# Reading an interface one change at a time: a nanobody against a Paenibacillus DUF4375 protein

Target, a DUF4375 domain-containing protein from Paenibacillus: MLTKIKEEELMYDNIAWICIMPFILKIQGKSMETKFDLYWKLNDGQRGLYMFYSYHNHTKSIFEFFWFAFYFMSEVRSWIGLKNGMSFFNEPEIINIYEELETLIESKYKSVDGTWLKASPSDIEKDKELFVSVNKLYIRYNTQVPHTIKEMNSYIRNHKEEFIEFE

Starting binder, a nanobody (VHH): QVQLVETGGGLVQAGGSLRLSCATSGFTYLIVKGGWYRQAPGKERELVASITNGGSTEYADSVKGRFTISRDNAKNTISLEMNSLKPDDTAVYYCNIKTFYGDKPDNWGQGTQVTVSS

Here is the predicted structure of the unmutated complex.
């Protein structure tokens, strides 16, 4: 499955989002089985884009950055997909951020028996040490993300047949 | 990688019961759908029972009312309780797990033999 684009869109700074947006929007709110079926019809690069933007679109605030990471780890158990996707694109710096965030959240919310305590977005308002730790990662994340997007754009432009079809 | 360990097979007389268990490695993988399949000598592999992440189940007509599939998401296990066993249930039983975000969508165990004597 390929995304249809105009030739001029290939050089847009958001070409990585353009390539995956139709698939993400198509399955929002759908069953886990529907998402599973789509995900495995995608190729490795498309799955990497899918995972990256599925999380990144929920990082507009420190509260979302924190809470959606907890949600992806504890509820949908999809955090590994972020790391695998960025491994495909050879993006170790964002993988390090994902791993540090995972370690932080597990240390606070995962019991020794593997069960998850409940978190809320307001937890970082009530716990200054947690806020400081999450904020350091959020700053690093926002600094790194433009570089990671640039590298994914470059990959797409060098492997157009994997992502796009010109109109 | 997802590793699957199947247990609970064996020899049982007709009318008896067995409980098959399939344990998965890595609590980080979401099991989207789990199932048990069986293959008798000279026959094609067939679905016995399946269960989705949401708890919806399917059963082959030949096992309805006798077999029960269940899952434990915390332990990443899929179990098949087999009651009122018949000689026709004799087969190798395979666990299949569909995982999200793993290496591949379908993961199969090595199989466990179930033999039902008359």
């Amino acid at each position: 499955m390929l995304t249809k684009i105009k030739e001029e869109e290939l050089m847009y700074d958001n070409i990585a989002w353009i390539c995956i947006m139709p698939f993400i929007l198509k399955i929002q709110g759908k069953s886990m089985e529907t998402k599973f079926d789509l995900y495995w019809k995608l190729n490795d690069g498309q799955r990497g884009l899918y995972m990256f933007y599925s999380y990144h679109n929920h990082t507009k605030s420190i509260f979302e950055f924190f809470w959606f990471a907890f949600y992806f780890m504890s509820e949908v158990r999809s955090w590994i997909g972020l790391k695998n996707g960025m491994s495909f694109f050879n993006e170790p710096e964002i993988i390090n951020i994902y791993e540090e965030l995972e370690t932080l959240i597990e240390s606070k919310y995962k019991s020794v028996d593997g069960t998850w305590l409940k978190a809320s977005p307001s937890d970082i308002e009530k716990d200054k040490e947690l806020f400081v730790s999450v904020n350091k990662l959020y700053i690093r994340y926002n600094t790194q993300v433009p570089h990671t997007i640039k590298e994914m754009n470059s990959y797409i432009r060098n492997h157009k047949e994997e992502f796009i079809e010109f109109e | 990688q997802v590793q699957l360990v199947e247990t609970g097979g064996g020899l049982v007389q007709a009318g008896g019961s067995l409980r098959l268990s399939c344990a998965t490695s890595g609590f980080t993988y979401l099991i989207v759908k789990g199932g048990w399949y069986r293959q008798a000598p000279g026959k094609e592999r067939e679905l016995v029972a399946s269960i989705t992440n949401g708890g919806s189940t399917e059963y082959a007509d030949s096992v309805k009312g006798r077999f029960t599939i269940s899952r434990d998401n915390a332990k990443n296990t899929i179990s098949l309780e087999m009651n009122s066993l018949k000689p026709d249930d004799t087969a190798v039983y395979y666990c299949n797990i569909k995982t999200f975000y793993g290496d591949k969508p379908d993961n199969w165990g090595q199989g466990t033999q179930v033999t039902v004597s008359s």

Nothing here comes from a binding experiment: structures and outcomes alike are computed. Residues are numbered sequentially along each chain.

The site on the target is mostly helical. It offers a greasy, aromatic surface (Met32, Phe36, Tyr39, Trp40, Met51, Ile80) interspersed with charged residues (Glu33, Lys35, Glu75, Arg77). The starting binder meets it with all three of its loops, CDR1, CDR2 and CDR3. Each round below alters the current baseline, the best design so far, and asks what follows.

## Round 1: F100W

What if binder Phe100, in CDR3, becomes the larger aromatic Trp?

Prediction: the change is expected to hurt, and the starting design remains the baseline. Phe100 packs against the target's Lys35, Phe36 and Tyr39. With Trp100 no reliable pose emerges, so there are no new contacts to read. Trp's extra bulk may be hard to fit here.

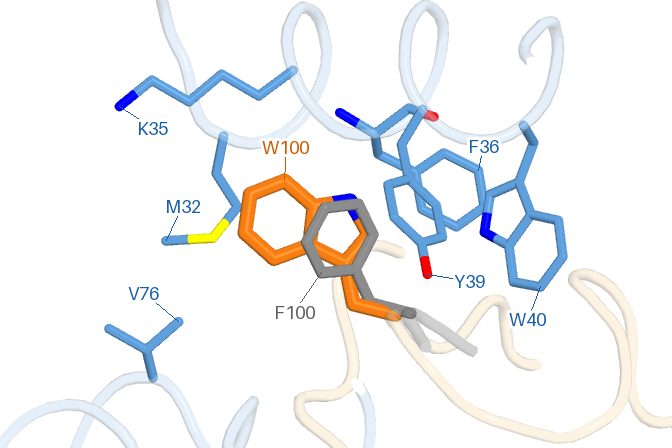
F100W, with the old side chain in gray, the new one in orange and target residues including Lys35, Phe36 and Tyr39 in blue. Each close-up shows one of several predicted models, with close polar atoms joined by dashes; the text counts only contacts that most of the models share.

## Round 2: F27L/F100Y

What if Phe27 in CDR1 becomes Leu while Phe100 becomes Tyr?

Prediction: the modelled interface deteriorates, and the baseline stays. Beforehand, Phe27 makes a hydrogen bond through its backbone to the target's Arg77, and Phe100 packs on Lys35, Phe36 and Tyr39. Neither new residue is placed with confidence. Tyr adds a polar hydroxyl to a largely greasy contact, which may be unwelcome, but the two changes cannot be separated.

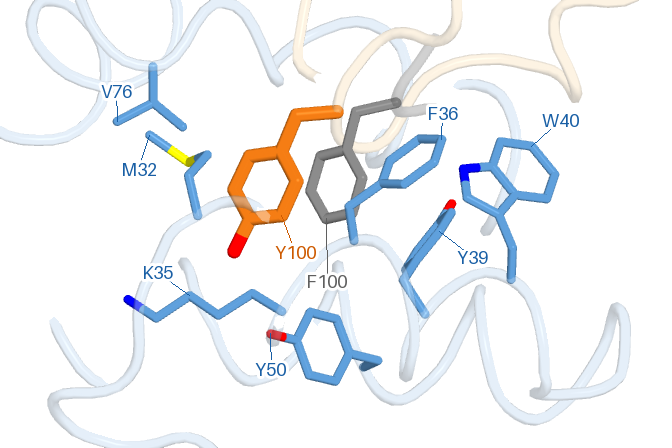
F100Y beside target residues including Lys35, Phe36, Tyr39 and Tyr50.

## Round 3: P105Y

Does a large aromatic suit position 105, near the end of CDR3?

Prediction: no, this is expected to hurt, so the baseline is unchanged. Pro105 is a compact, nonpolar residue resting against the target's Phe36 and Trp40. Tyr105 yields no dependable pose. A plausible reason is size: Tyr needs considerably more room than Pro.

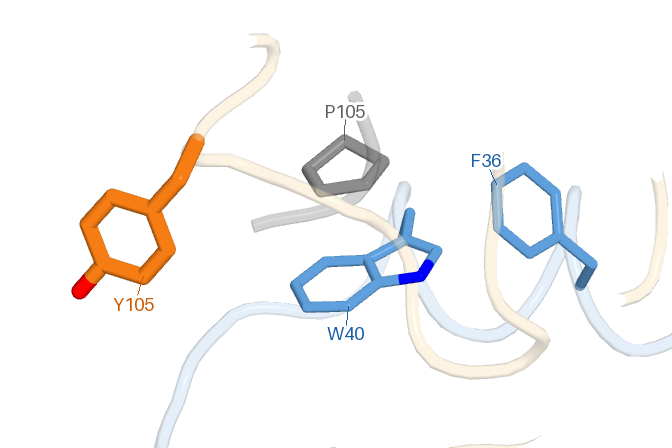
P105Y laid onto the earlier design's pose, with target Phe36 and Trp40.

## Round 4: L30D

How does an acidic side chain fare in place of Leu30 in CDR1?

Prediction: the interface is modelled as worse, and the baseline holds. Leu30 packs on the target's Met32, a nonpolar pairing. Asp30 has no trustworthy placement. Its negative charge suits Met32 poorly, and the target's acidic Glu33 and Glu75 belong to the same site, so repulsion may add to the problem.

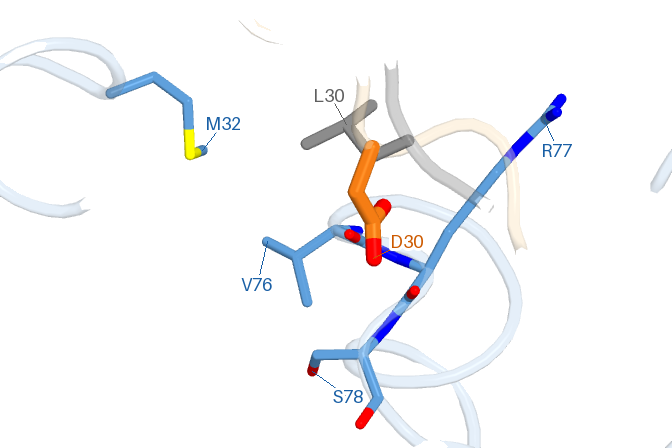
L30D laid onto the earlier design's pose, with target residues including Met32 and Arg77.

## Round 5: L30N/T99L

What if Leu30 becomes Asn, polar but uncharged, and Thr99 in CDR3 becomes Leu?

Prediction: the pair is expected to help, and it becomes the new baseline. Asn30 still packs on the target's Met32, now also touches Arg77, and its side chain hydrogen-bonds to the backbone of Glu75 and Val76. At position 99 the backbone hydrogen bond to Trp40 is the same before and after. Binder Asn53, in CDR2, also gains packing on Met32. The new contacts point towards Asn30, whose polar side chain can hydrogen-bond without carrying a charge, but T99L may contribute too.

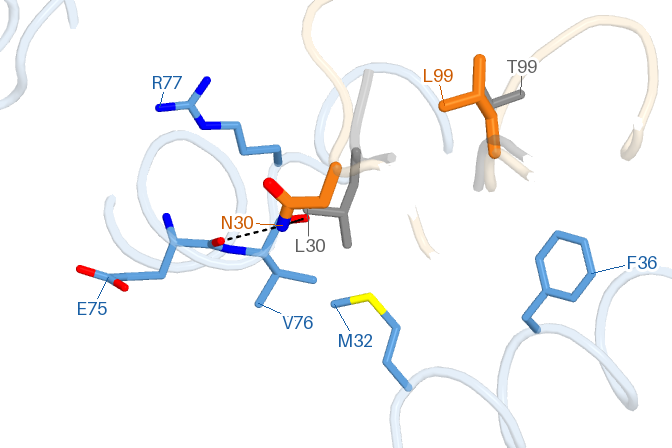
L30N/T99L with target residues including Met32, Glu75, Val76 and Arg77.

## Round 6: L99A/Y101F

What if Leu99 shrinks to Ala while Tyr101, also in CDR3, loses its hydroxyl to become Phe?

Prediction: together these hurt badly, and the Round 5 design stays as the baseline. Leu99 holds Trp40 through its backbone, while Tyr101 packs on the target's Tyr39, Met51, Ser78 and Gly81. Neither replacement settles into a confident position. This round alone cannot say which change does the damage.

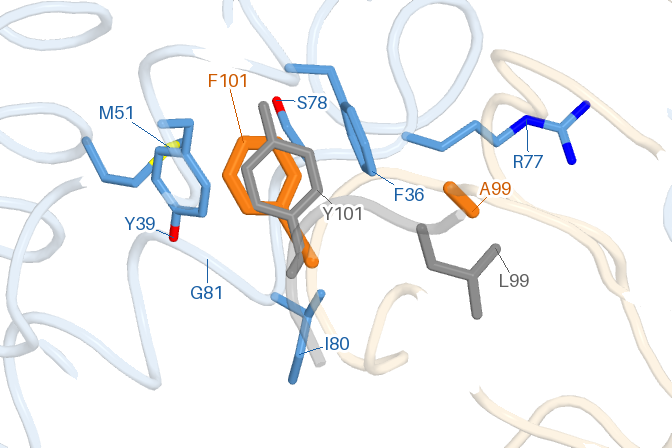
Y101F/L99A with target residues including Tyr39, Met51, Ser78 and Gly81.

## Round 7: Y29L/Y101E

What if Tyr29 in CDR1 becomes Leu and Tyr101 becomes the acidic Glu?

Prediction: a large deterioration, with no change of baseline. Tyr29 packs on the target's Ile80, and Tyr101 on Tyr39, Met51, Ser78 and Gly81. No credible pose replaces those contacts. A charged Glu is a poor match for Tyr39 and Met51, which may explain part of the loss, though Y29L could share the blame.

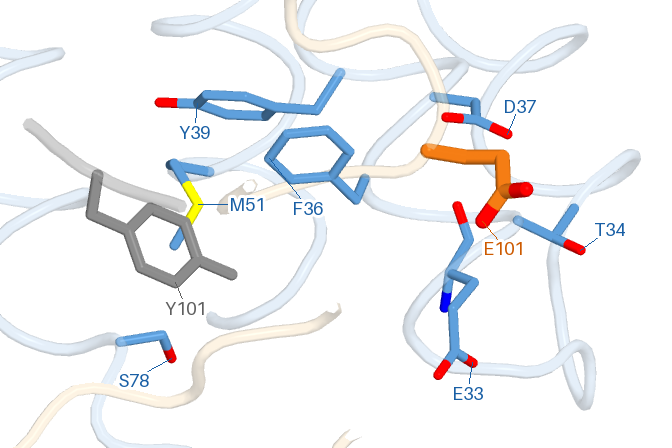
Y101E laid onto the earlier design's pose, with target residues including Tyr39, Met51 and Ser78.

## Round 8: K104I

Can Lys104 in CDR3 trade its positive charge for a greasy Ile?

Prediction: the change is expected to hurt severely, leaving the baseline as it was. Lys104 only grazes the target's Trp40, and Ile104 has no confident placement. So slight a contact does not explain so large an effect, and the reason stays open.

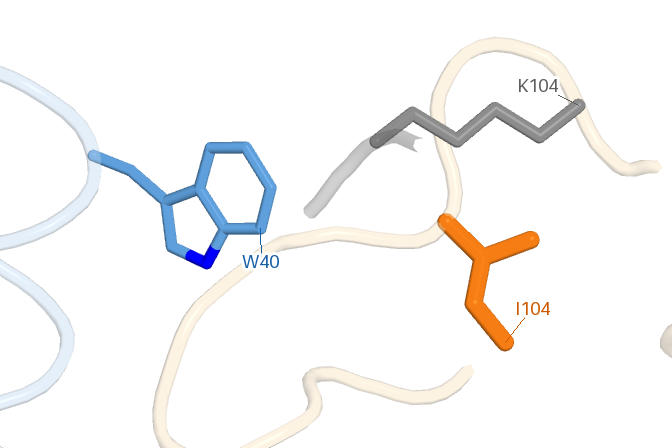
K104I laid onto the earlier design's pose, with target Trp40.

## Round 9: V32D

What does an acidic residue do in place of Val32 in CDR1?

Prediction: the modelled interface becomes much worse, and the baseline survives. Val32 packs on the target's Met32, Glu33 and Phe36; Asp32 gives no secure pose. The likely problem is charge: Asp offers little to Met32 and Phe36, and it is expected to repel Glu33.

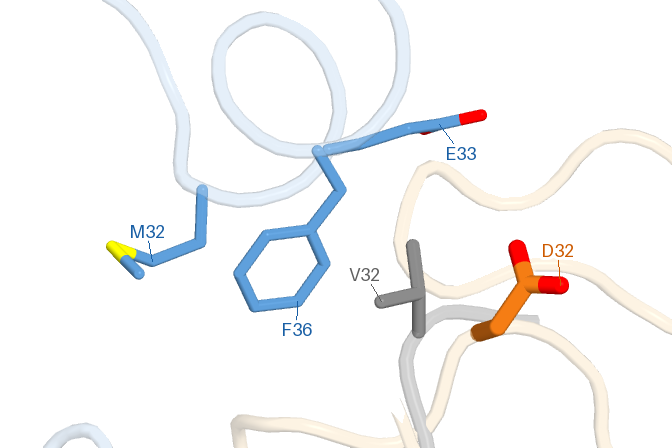
V32D with target Met32, Glu33 and Phe36.

## Round 10: F100T

Can position 100 manage with a small, polar Thr?

Prediction: it is expected to hurt a great deal, and the baseline stays put. In this baseline Phe100 packs on Met32 as well as Lys35, Phe36 and Tyr39. Thr100 cannot be placed reliably. It is probably too small, and too polar, to cover the same greasy surface.

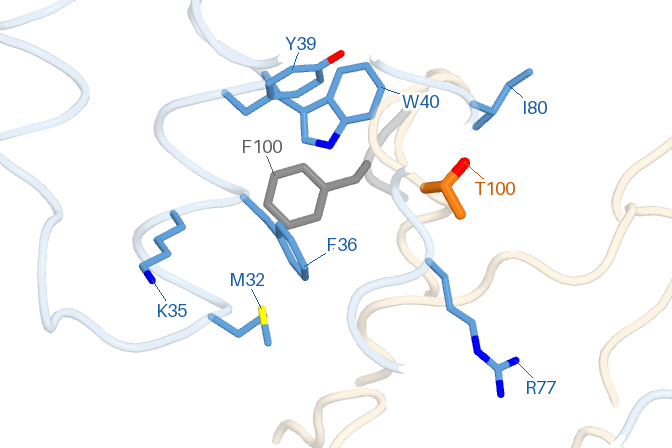
F100T with target residues including Met32, Lys35, Phe36 and Tyr39.

## Round 11: L99G

What if Leu99 loses its side chain altogether and becomes Gly?

Prediction: a heavy loss, so the baseline is retained. The one listed contact of Leu99 is its backbone hydrogen bond to Trp40, which Gly could in principle also make. Yet no firm pose appears for Gly99. The contacts do not show why the Leu side chain matters, only that removing it is predicted to be costly.

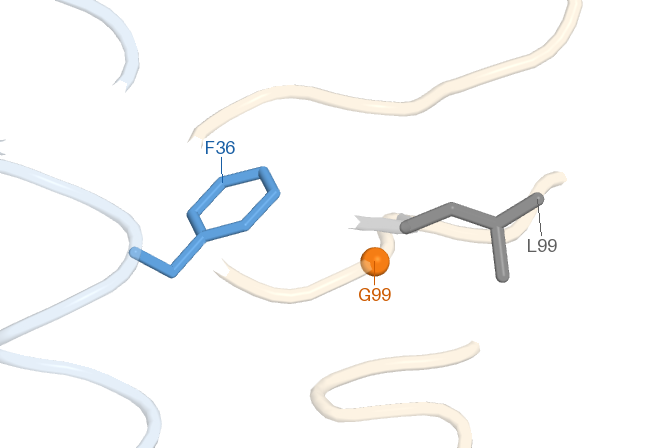
L99G laid onto the earlier design's pose, with target Phe36.

## Round 12: Y101F

What does Y101F do by itself, without the L99A that came with it in Round 6?

Prediction: it is expected to help, and the design becomes the new baseline. Phe101 keeps Tyr39, Met51, Ser78 and Gly81 and adds packing on the target's Ile80. Losing the hydroxyl makes the side chain less polar, which probably suits this greasy pocket. Round 6's poor result therefore cannot be put down to Y101F alone.

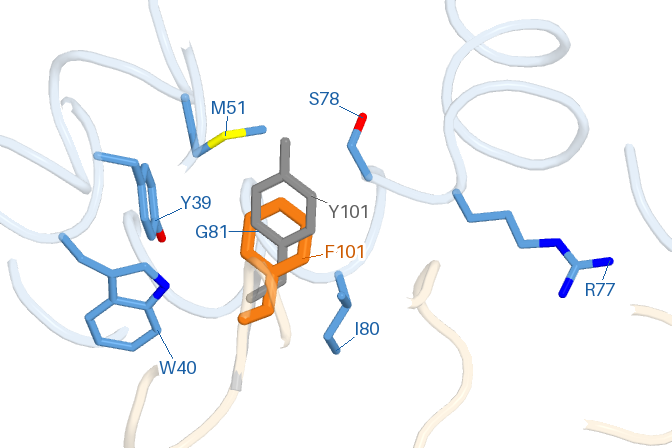
Y101F with target residues including Tyr39, Met51, Ser78 and Ile80.

## Round 13: F101Y/D103F

What if Phe101 goes back to Tyr while Asp103, further along CDR3, becomes Phe?

Prediction: the modelled interface deteriorates sharply, and the baseline is kept. Phe101 has its five packing partners, whereas Asp103 merely brushes Trp40. Neither new side chain is confidently positioned. F101Y only undoes Round 12, so the size of the drop suggests that D103F adds harm of its own, though it is never tried alone.

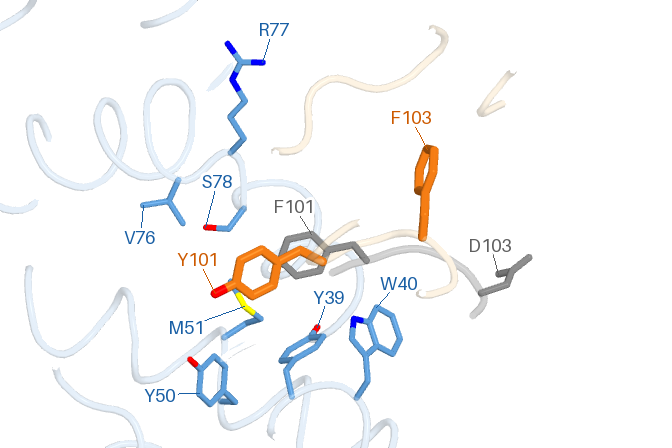
F101Y/D103F with target residues including Tyr39, Trp40, Met51 and Ser78.

## Round 14: F100M

How does Met, nonpolar but not aromatic, do at position 100?

Prediction: it is expected to help greatly, and this design takes over as the baseline. Met100 keeps the packing on Lys35, Phe36 and Tyr39 and the backbone hydrogen bond to Trp40. It gives up Met32, which binder Asn30 now packs on instead. A salt bridge between binder Lys33 and target Glu33 disappears. Met's slim, flexible, greasy side chain may simply fit better than a rigid ring, but the contact changes are mixed and do not fully account for so large a gain.

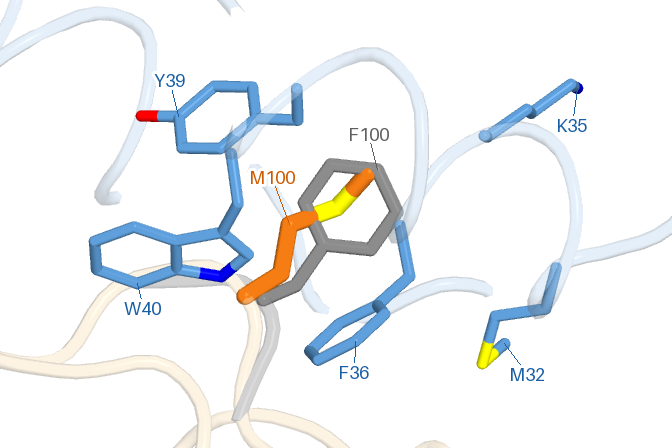
F100M with target Met32, Lys35, Phe36, Tyr39 and Trp40.

## Round 15: L99A/D103P

What if Leu99 becomes Ala and Asp103 becomes Pro?

Prediction: the pair hurts badly, and the baseline stands. Here the local contacts persist: Ala99 keeps its backbone hydrogen bond to Trp40, and Pro103 grazes Trp40 as Asp103 did. The differences lie elsewhere. Asn30 and Asn53 lose Met32, and Thr52 loses its packing on Glu33, while Phe27, Thr28 and Asn73 pick up contacts with Ile80 or Arg77. The binder seems to sit differently on the target, and neither change can be blamed separately.

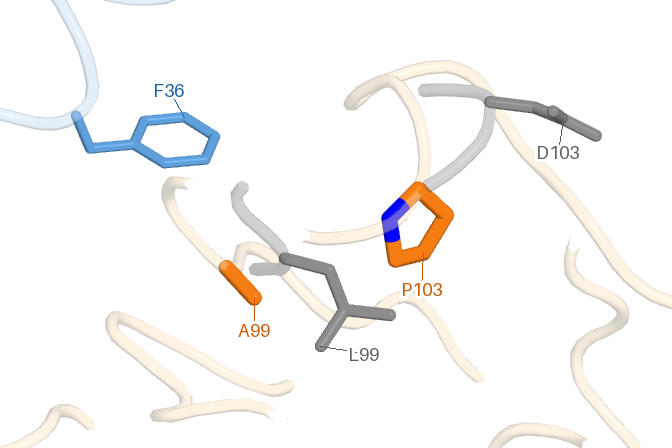
L99A/D103P with target Phe36.

## The final design

The best design overall is the one from Round 14, carrying L30N, T99L, F100M and Y101F, and its predicted gain over the start is large: QVQLVETGGGLVQAGGSLRLSCATSGFTYNIVKGGWYRQAPGKERELVASITNGGSTEYADSVKGRFTISRDNAKNTISLEMNSLKPDDTAVYYCNIKLMFGDKPDNWGQGTQVTVSS

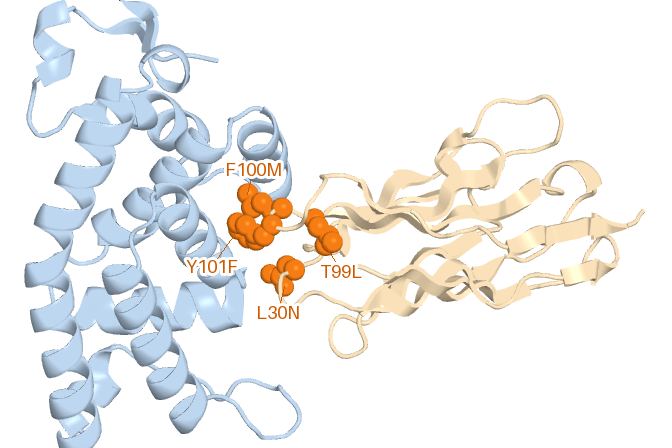
The whole final complex, target in pale blue and binder in pale orange, with the side chains that differ from the start as orange spheres.

## What this target wants from a binder

The predictions favor a greasy CDR3 centre. Position 100 does best with slim, nonpolar Met against Lys35, Phe36 and Tyr39; Trp and Thr both lose to Phe, as does Tyr when paired with F27L. Position 101 favors Phe, among Tyr39, Met51, Ser78, Ile80 and Gly81. Position 99 favors Leu over Gly; Ala fails only in company, so its own effect is uncertain. Compact Pro105 is preferred to Tyr against Phe36 and Trp40.

In CDR1, position 32 calls for a small nonpolar residue such as Val, and position 30 for a neutral polar one such as Asn, which can reach the backbone of Glu75 and Val76. Tyr29 on Ile80, Thr52 on Glu33, Asn53 on Met32 and Lys98 on Phe36 complete the modelled contact, but no round tests any of them alone.

What to avoid is mainly negative charge in CDR1 at positions 30 and 32, close to the target's own acidic residues, and probably at 101 as well. Lys104 is best left alone, even though its contacts do not say why, and changes at Asp103 look risky, though they are only seen alongside others.